The target was small ribosomal subunit protein bS6.

Target sequence: MNDYETMLVFRPDIEDEKREALIERLKSVIGEGSQFSVDNWGLRKLAYEINDYPEGYYSLIEFKSEPDVIKEITRVCRISDILLRYMTIAKEN

Starting nanobody sequence: EVQLVESGGGLVQPGRSLTLSCAASGFTGDVAYTGWYRQAPGKQRELVAAIIFDDPLNIDSVRGRFTISRDNAKNSIYLQMNSLRPEDTALYYCARRVKDGDDDVYRQYWGQGTQVTVSS

Folding the sequences together gives this model.
């Protein structure tokens, strides 16, 4: 059982409801009792455009899980067409 | 052995500037995040500025005063701190997130910190 965080960078033209739905999908994959939390940073200007988008919407999720769950989180993020970037960090030594 | 070493802290008067440096050595994986954090007495450590992939990001309370930059040739990052205020007094840490294994996970490494004190 480790502490993780995942940074999500969404396309800026995505409605709040669609971003929230992806976050709920991730919460479901991680499971109950994960101490799941979300910190929405909002729109931020990118240093250069990603797929012709000059901005991204940043959300930070924190959770607890077993390491094998991370592969599923990565797969869900990789196939999502509303994400520009994602990065998962292990927070514990 | 991986290492992050901060420098440039000190005692300064309000309204003055400081530049913090963080030199990295021994890292062999993909780096996707470098950043500066600070921890004031009695408070939790908070993000101040970061380069996420290649995009600089500052927190709102320091926007316009602090600028993060990177020199890849020197394997270093910097924090330019202008118009310093007493509330900027804190221990400043640099951090790096590196994917150095095959498990789809970045690991975060910390320096030891450099003290910044803003006081007359």
């Amino acid at each position: 059982m480790n502490d993780y965080e995942t940074m999500l960078v969404f396309r800026p033209d995505i409605e709040d409801e669609k971003r929230e739905a992806l976050i709920e999908r991730l919460k479901s994959v991680i499971g109950e009792g994960s101490q799941f939390s979300v910190d929405n940073w909002g729109l931020r200007k990118l240093a250069y455009e990603i797929n012709d988008y000059p901005e991204g919407y940043y959300s930070l999720i924190e959770f607890k899980s077993e390491p094998d769950v991370i592969k599923e989180i990565t797969r869900v993020c990789r196939i999502s067409d509303i994400l520009l970037r994602y990065m998962t960090i292990a927070k514990e030594n | 052995e991986v290492q992050l070493v901060e420098s440039g802290g000190g005692l300064v008067q309000p309204g003055r500037s400081l530049t913090l440096s963080c030199a990295a050595s021994g890292f062999t994986g993909d780096v996707a995040y470098t950043g500066w954090y600070r921890q004031a007495p009695g408070k939790q450590r908070e993000l101040v500025a970061a380069i996420i992939f290649d995009d600089p990001l500052n927190i709102d309370s320091v926007r316009g005063r602090f600028t993060i930059s990177r020199d890849n040739a020197k394997n270093s990052i910097y924090l330019q701190m202008n118009s310093l205020r007493p509330e900027d007094t804190a221990l400043y840490y640099c951090a790096r997130r590196v994917k150095d294994g095959d498990d789809d996970v970045y690991r975060q490494y910390w320096g030891q910190g450099t003290q910044v004190t803003v006081s007359s």

All structures and binding outcomes here were predicted from modeled complexes, not measured.

The first variant carried the binder mutations L57I and Y106A, and predicted affinity stayed about level with the starting design. Isoleucine, like leucine, lay against target W41 and R44. Alanine kept the contact with target M87 and the backbone hydrogen bond to T88, but lost I89 and the bond to A90. The contacts did not explain why these losses cost so little. The starting design remained the baseline.

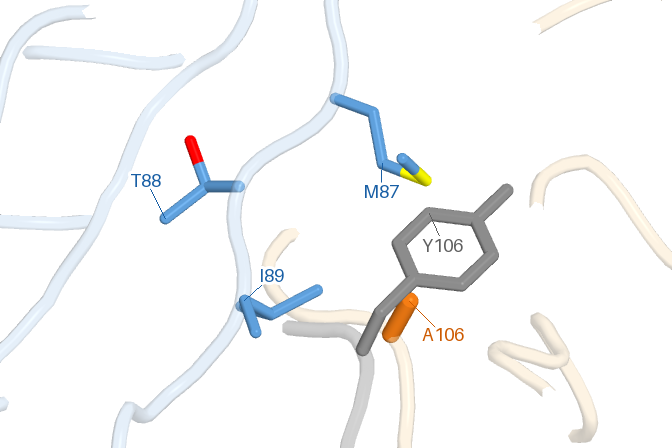
Y106A beside target M87, T88 and I89, with the old side chain gray, the new one orange and target residues blue. These views use one predicted model apiece and draw its polar contacts as dashes; the discussion ignores those that don't recur across predictions.

F53W with R97K rendered the binder more potent in the prediction. Phenylalanine had touched only target R85, whereas the larger tryptophan ring also covered V9, Y86 and M87. Lysine preserved the salt bridge to target E5 and the contact with I89, giving up M87. Broader nonpolar burial at position 53 was a plausible cause, though neither mutation was tested alone. Both entered the baseline.

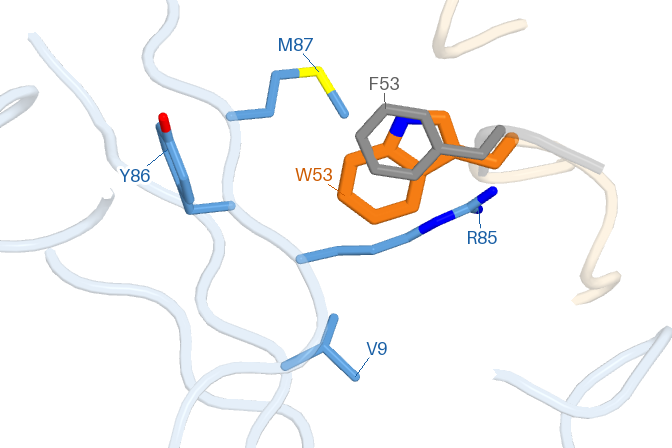
F53W with target V9, R85, Y86 and M87.

The binder with L57F and Q108S was a stronger predicted hit than the baseline. Phenylalanine held on to target W41 and R44 and additionally reached Y58, suggesting that a flat ring suited this aromatic patch. Position 108 only grazed the target around I89 and A90, before and after. Both mutations were carried forward.

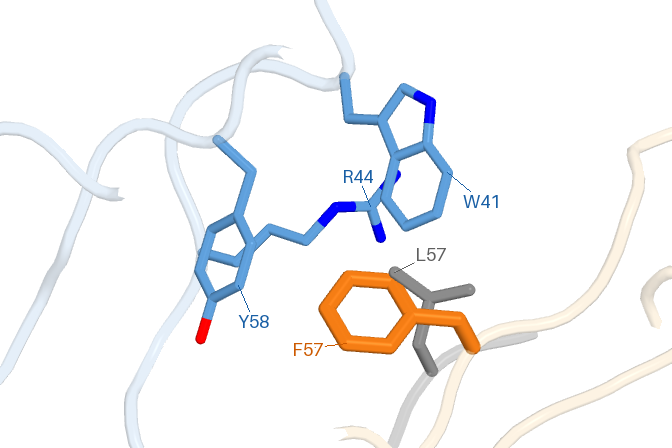
L57F with target W41, R44 and Y58.

When the binder took on Y33W, W53I and S108T, the result was a large loss of predicted binding. The variant could not be placed reliably, so its contacts were unknown. In the baseline, binder Y33 and W53 both leaned on target M87, and enlarging one while shrinking the other may have spoiled their shared fit. The mutations were dropped.

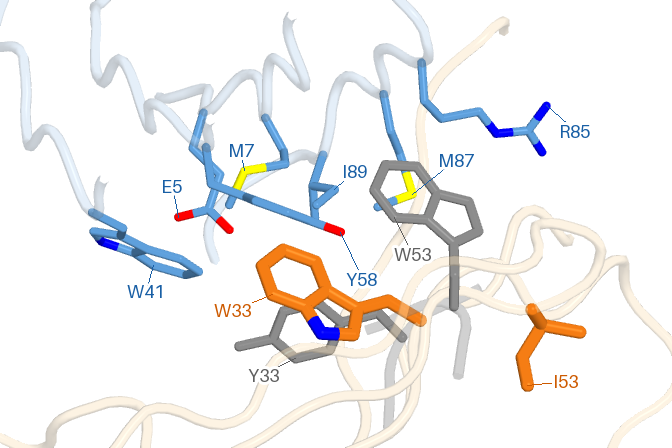
W53I and Y33W near target M7, W41, R85 and M87.

With I52L, K97R and Y106I introduced, the computed verdict for binding was severe impairment. No dependable complex emerged. Binder I52 had rested on target W41, K97 on target I89, and Y106 along the target strand from M87 to A90. Several parts of the interface changed at once, so no single mutation could be blamed, and the baseline stood.

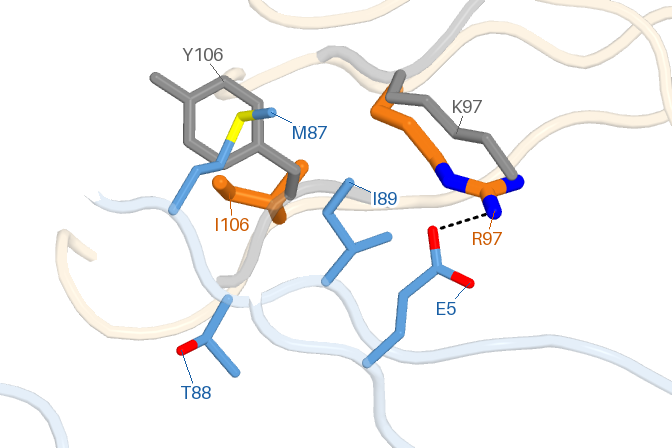
Y106I and K97R near target E5, M87, T88 and I89.

After D54V and D55Y, predicted affinity diminished relative to the baseline. Valine still touched target Y48 but could not hydrogen-bond to it as aspartate had. Tyrosine lay against target L46 and I50, without the hydrogen bonds that D55 had made to the target's A47 backbone and Y58. This region seemed to reward polar partners over added bulk, and both aspartates stayed.

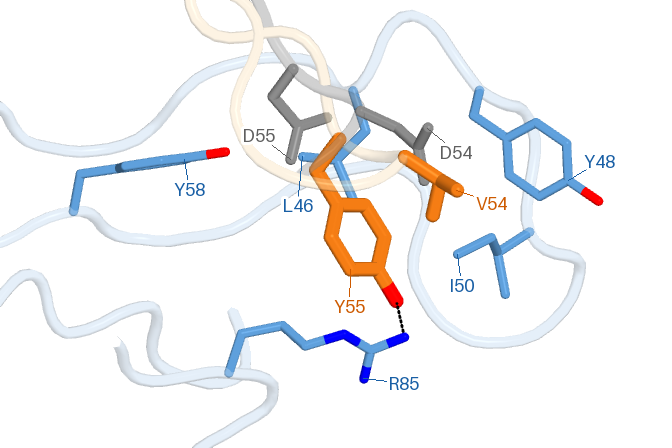
D55Y and D54V near target L46, Y48, I50 and Y58, with the old binder laid onto the new pose.

Y33F, F57L and D104N made the modeled binder less potent. Positions 33 and 104 kept their respective contacts with target M87 and T74, but leucine no longer reached target Y58. Binder I52 also lost target W41, and W53 lost target V9. A new salt bridge from binder D60 to target R44 apparently did not offset the looser packing, and the variant was set aside.

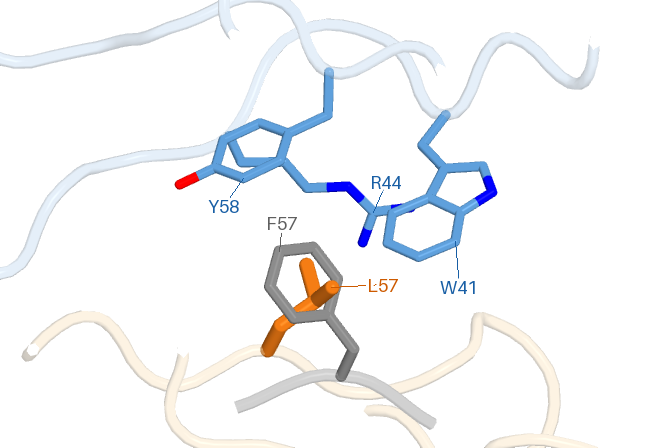
F57L with target W41, R44 and Y58.

The binder carrying A32V, W53M and Y106I was a far weaker predicted hit. Its position on the target was too uncertain to interpret. All three replaced residues had touched target M87, so removing two aromatic rings while enlarging the alanine may have disrupted the packing around that methionine. The baseline was unchanged.

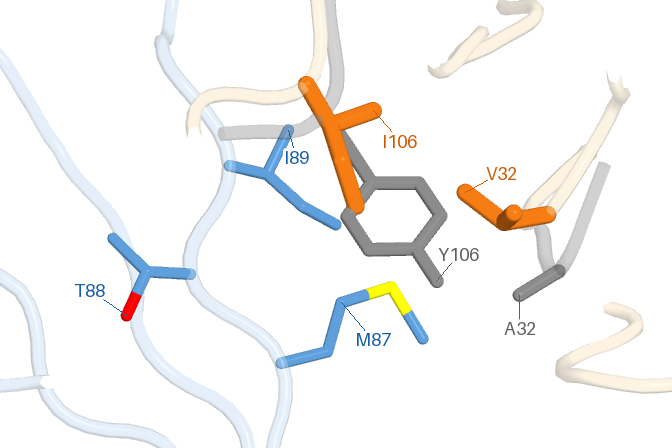
Y106I and A32V near target M87, T88 and I89.

Taking on Y33V, N58Y and Y106V brought an improvement in predicted binding. V33 still met target M87, and V106 retained the tyrosine's contacts with target M87, T88 and I89, including the backbone hydrogen bonds to T88 and A90. Binder position 58 made no lasting contact in either form, while binder R63 came near the like-charged target R44. The contacts did not explain the gain, but showed that pairing with the target strand needed no aromatic ring. This variant became the baseline.

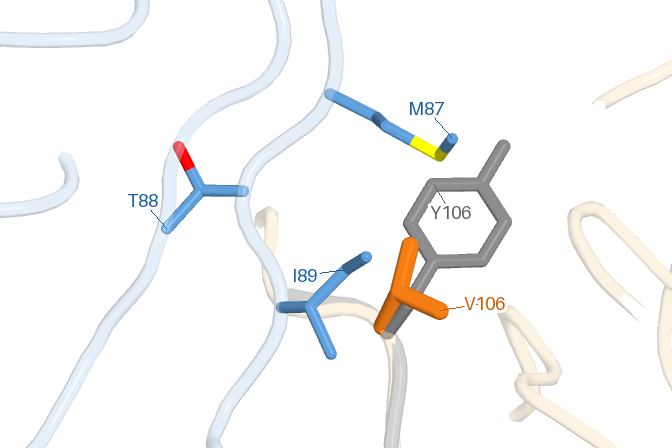
Y106V with target M87, T88 and I89.

For K99L with D104E, the predicted verdict was impaired binding. Position 99 had no stable target partner before or after. Glutamate stayed on target T74 and added a salt bridge to R78, which looked favorable and left the decline unexplained. Exposed salt bridges often contribute little, because both charges are already well solvated. Neither mutation was kept.

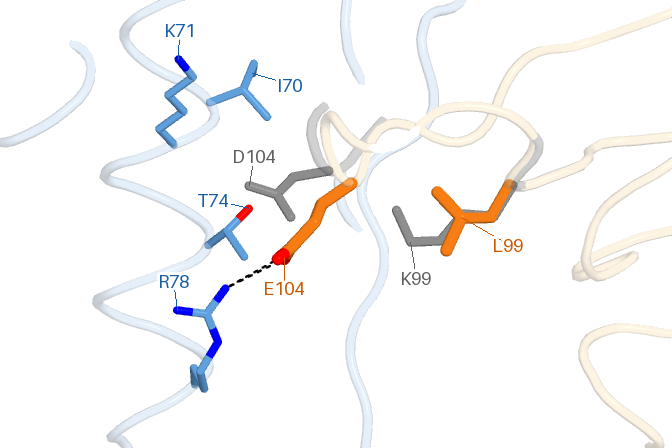
D104E and K99L with target I70, K71, T74 and R78.

With F57I and D104E, computed affinity fell below the baseline. Isoleucine kept target W41 and R44 but lost Y58, as leucine had, while glutamate simply remained on target T74. This was consistent with a benefit from the phenyl ring's reach, although the glutamate may have contributed to the decline. The baseline stood.

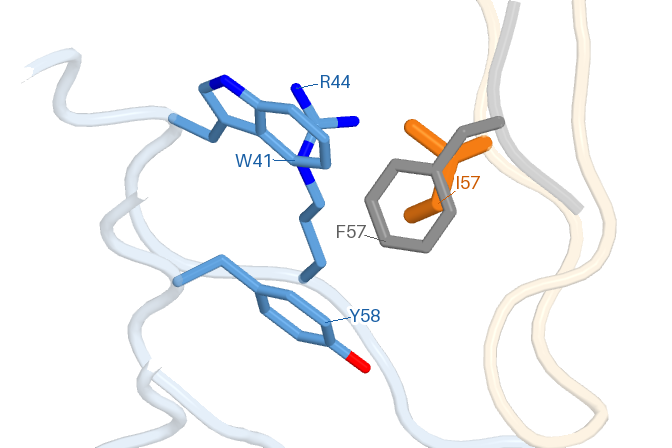
F57I with target W41, R44 and Y58.

W53F and V106A rendered the binder much less potent in the model. Phenylalanine retained target M7, V9, R85 and M87 but lost Y86. Alanine kept the backbone hydrogen bonds yet no longer packed against target T88, and binder V33 lost target M87. Trimming two side chains along the same target strand probably left it poorly covered, and both mutations were discarded.

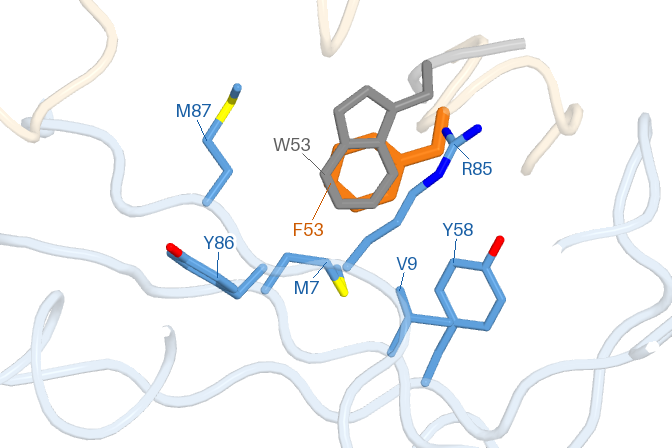
W53F with target M7, V9, R85, Y86 and M87.

The binder with S108R and Y109R was predicted to be a much weaker hit. It had no trustworthy docked arrangement. In the baseline, S108 hydrogen-bonded to the target's A90 backbone and, through its own backbone, to N93, which binder Y109 only brushed. Two long cationic side chains may have crowded this edge or been repelled by target K91. Neither was adopted.

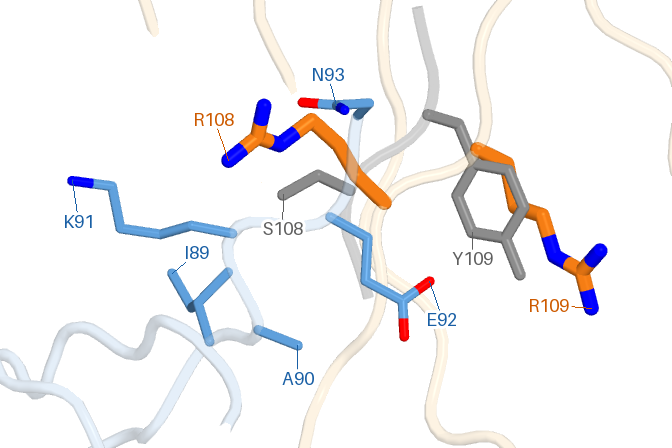
S108R and Y109R beside target I89 through N93.

When the binder acquired D102G, D104E and R107S, the result was a loss of modeled binding. Glutamate only skimmed target T74 and its surroundings, where aspartate had made steady contact. Positions 102 and 107 had little or no contact either way, and binder W110 gained a hydrogen bond to the target's K91 backbone. Glycine may have loosened the CDR3 loop, but its effect was not isolated. The baseline was retained.

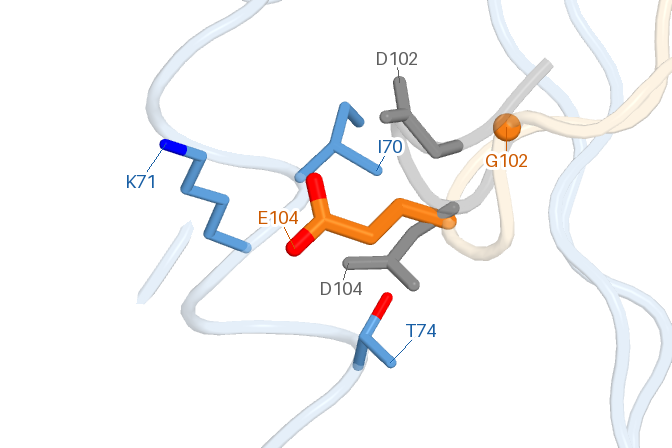
D104E and D102G with target I70, K71 and T74.

Once A32L and D104E were introduced, the verdict for predicted binding was essentially no change. Leucine touched target M87 as alanine had, and glutamate added a hydrogen bond to its contact with target T74. Glutamate could thus be tolerated in this pairing, though opposing effects might have canceled. The baseline stayed as it was.

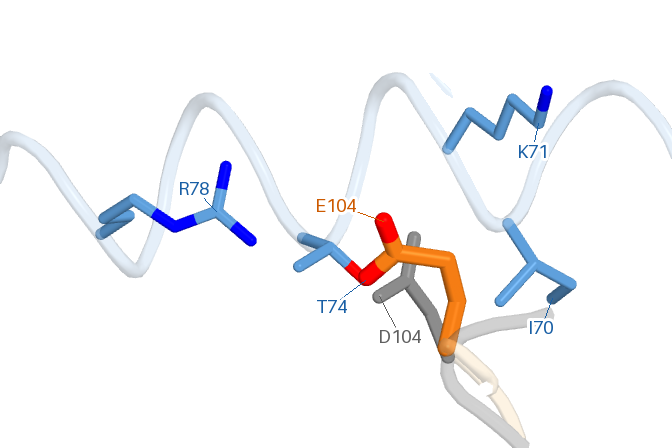
D104E with target I70, K71, T74 and R78.

Following V106A and R107S, predicted affinity dropped sharply. Position 107 remained marginal, near target N93. Alanine again preserved the backbone hydrogen bonds but lost its packing against target T88, and binder V33 again left target M87. The repetition suggested that valine's side chain mattered in this baseline. Alanine had been tolerated in the first variant, perhaps because the larger Y33 then helped cover target M87. The mutations were not kept.

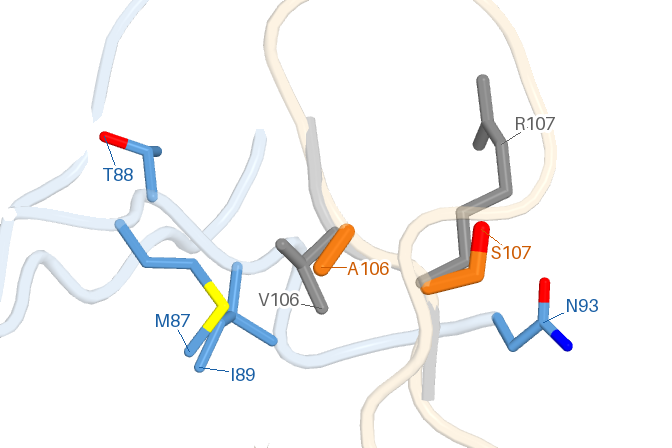
V106A and R107S with target M87, T88, I89 and N93.

F57W with D103Y left the binder less potent by prediction. Tryptophan touched only target W41, giving up R44 and Y58, so the bigger ring apparently fitted this patch less well. Position 103 lost its faint contact with target I70. Although binder R45 gained a salt bridge to target E92, the variant did not replace the baseline.

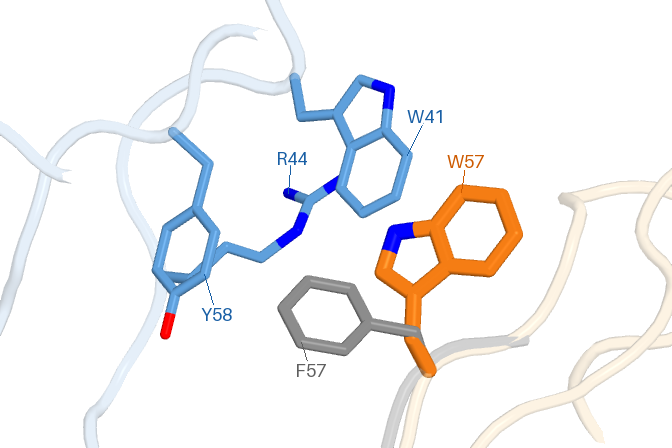
F57W with target W41, R44 and Y58.

The binder bearing I52M and W53L was a far weaker computed hit than the baseline. The model gave no reliable placement. I52 had contacted target W41, and W53 had spanned target M7, V9, R85, Y86 and M87, a surface that leucine was probably too small to cover. Both mutations were dropped.

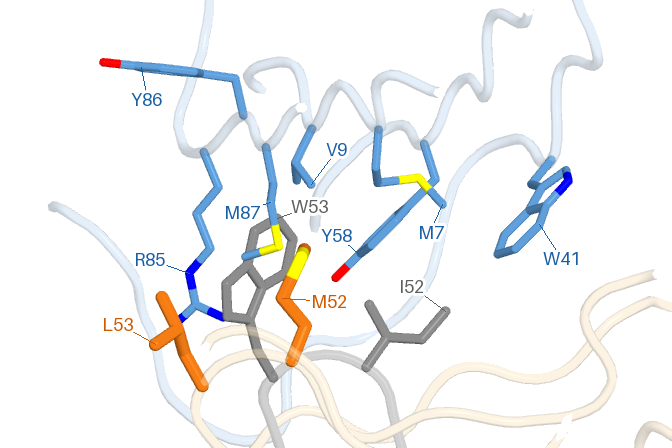
W53L and I52M near target M7, V9, W41, R85, Y86 and M87.

Giving the binder W53F and D55I resulted in a large loss of expected binding. Again, no credible complex was available to inspect. Isoleucine could not supply the aspartate's side-chain hydrogen bonds to target A47 and Y58, and phenylalanine offered less surface than tryptophan, so two neighboring anchors may have weakened together. The baseline held.

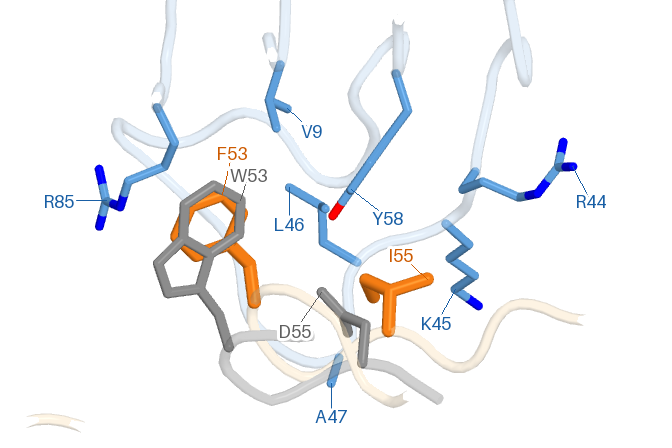
W53F and D55I near target V9, L46, A47, Y58 and R85.

The best design overall combined Y33V, F53W, L57F, N58Y, R97K, Y106V and Q108S, and was predicted to bind far better than the start, with a confidently modeled interface.

Final sequence: EVQLVESGGGLVQPGRSLTLSCAASGFTGDVAVTGWYRQAPGKQRELVAAIIWDDPFYIDSVRGRFTISRDNAKNSIYLQMNSLRPEDTALYYCARKVKDGDDDVVRSYWGQGTQVTVSS

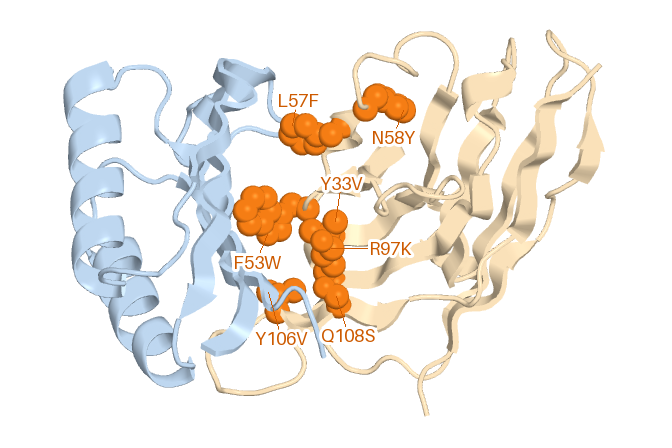
The final complex, with the target pale blue, the binder pale orange and side chains that differ from the start as orange spheres.

The predictions favored a binder that covered the target's sheet with well-fitted nonpolar side chains and hydrogen-bonded at its borders. In CDR2, that meant tryptophan at 53 over target M7, V9 and R85 through M87, phenylalanine at 57 against target W41, R44 and Y58, and aspartates at 54 and 55 beside the target's L46 to Y48 loop. In CDR3, they favored valine at 106, paired by its backbone with target T88 and A90, along with lysine at 97 opposite target E5 and serine at 108 beside target A90. Binder A32 and V33 added cover on target M87, while V105, never varied, sat against target Y4 and I70.

The predictions disfavored variants with smaller residues at 53, aliphatic residues or tryptophan in place of F57, hydrophobic replacements for D55, alanine at 106 alongside V33, or arginines at 108 and 109. No variant with glutamate at 104 improved, even when it added a polar contact. Because mutations always came in groups, these preferences remained inferences about individual positions.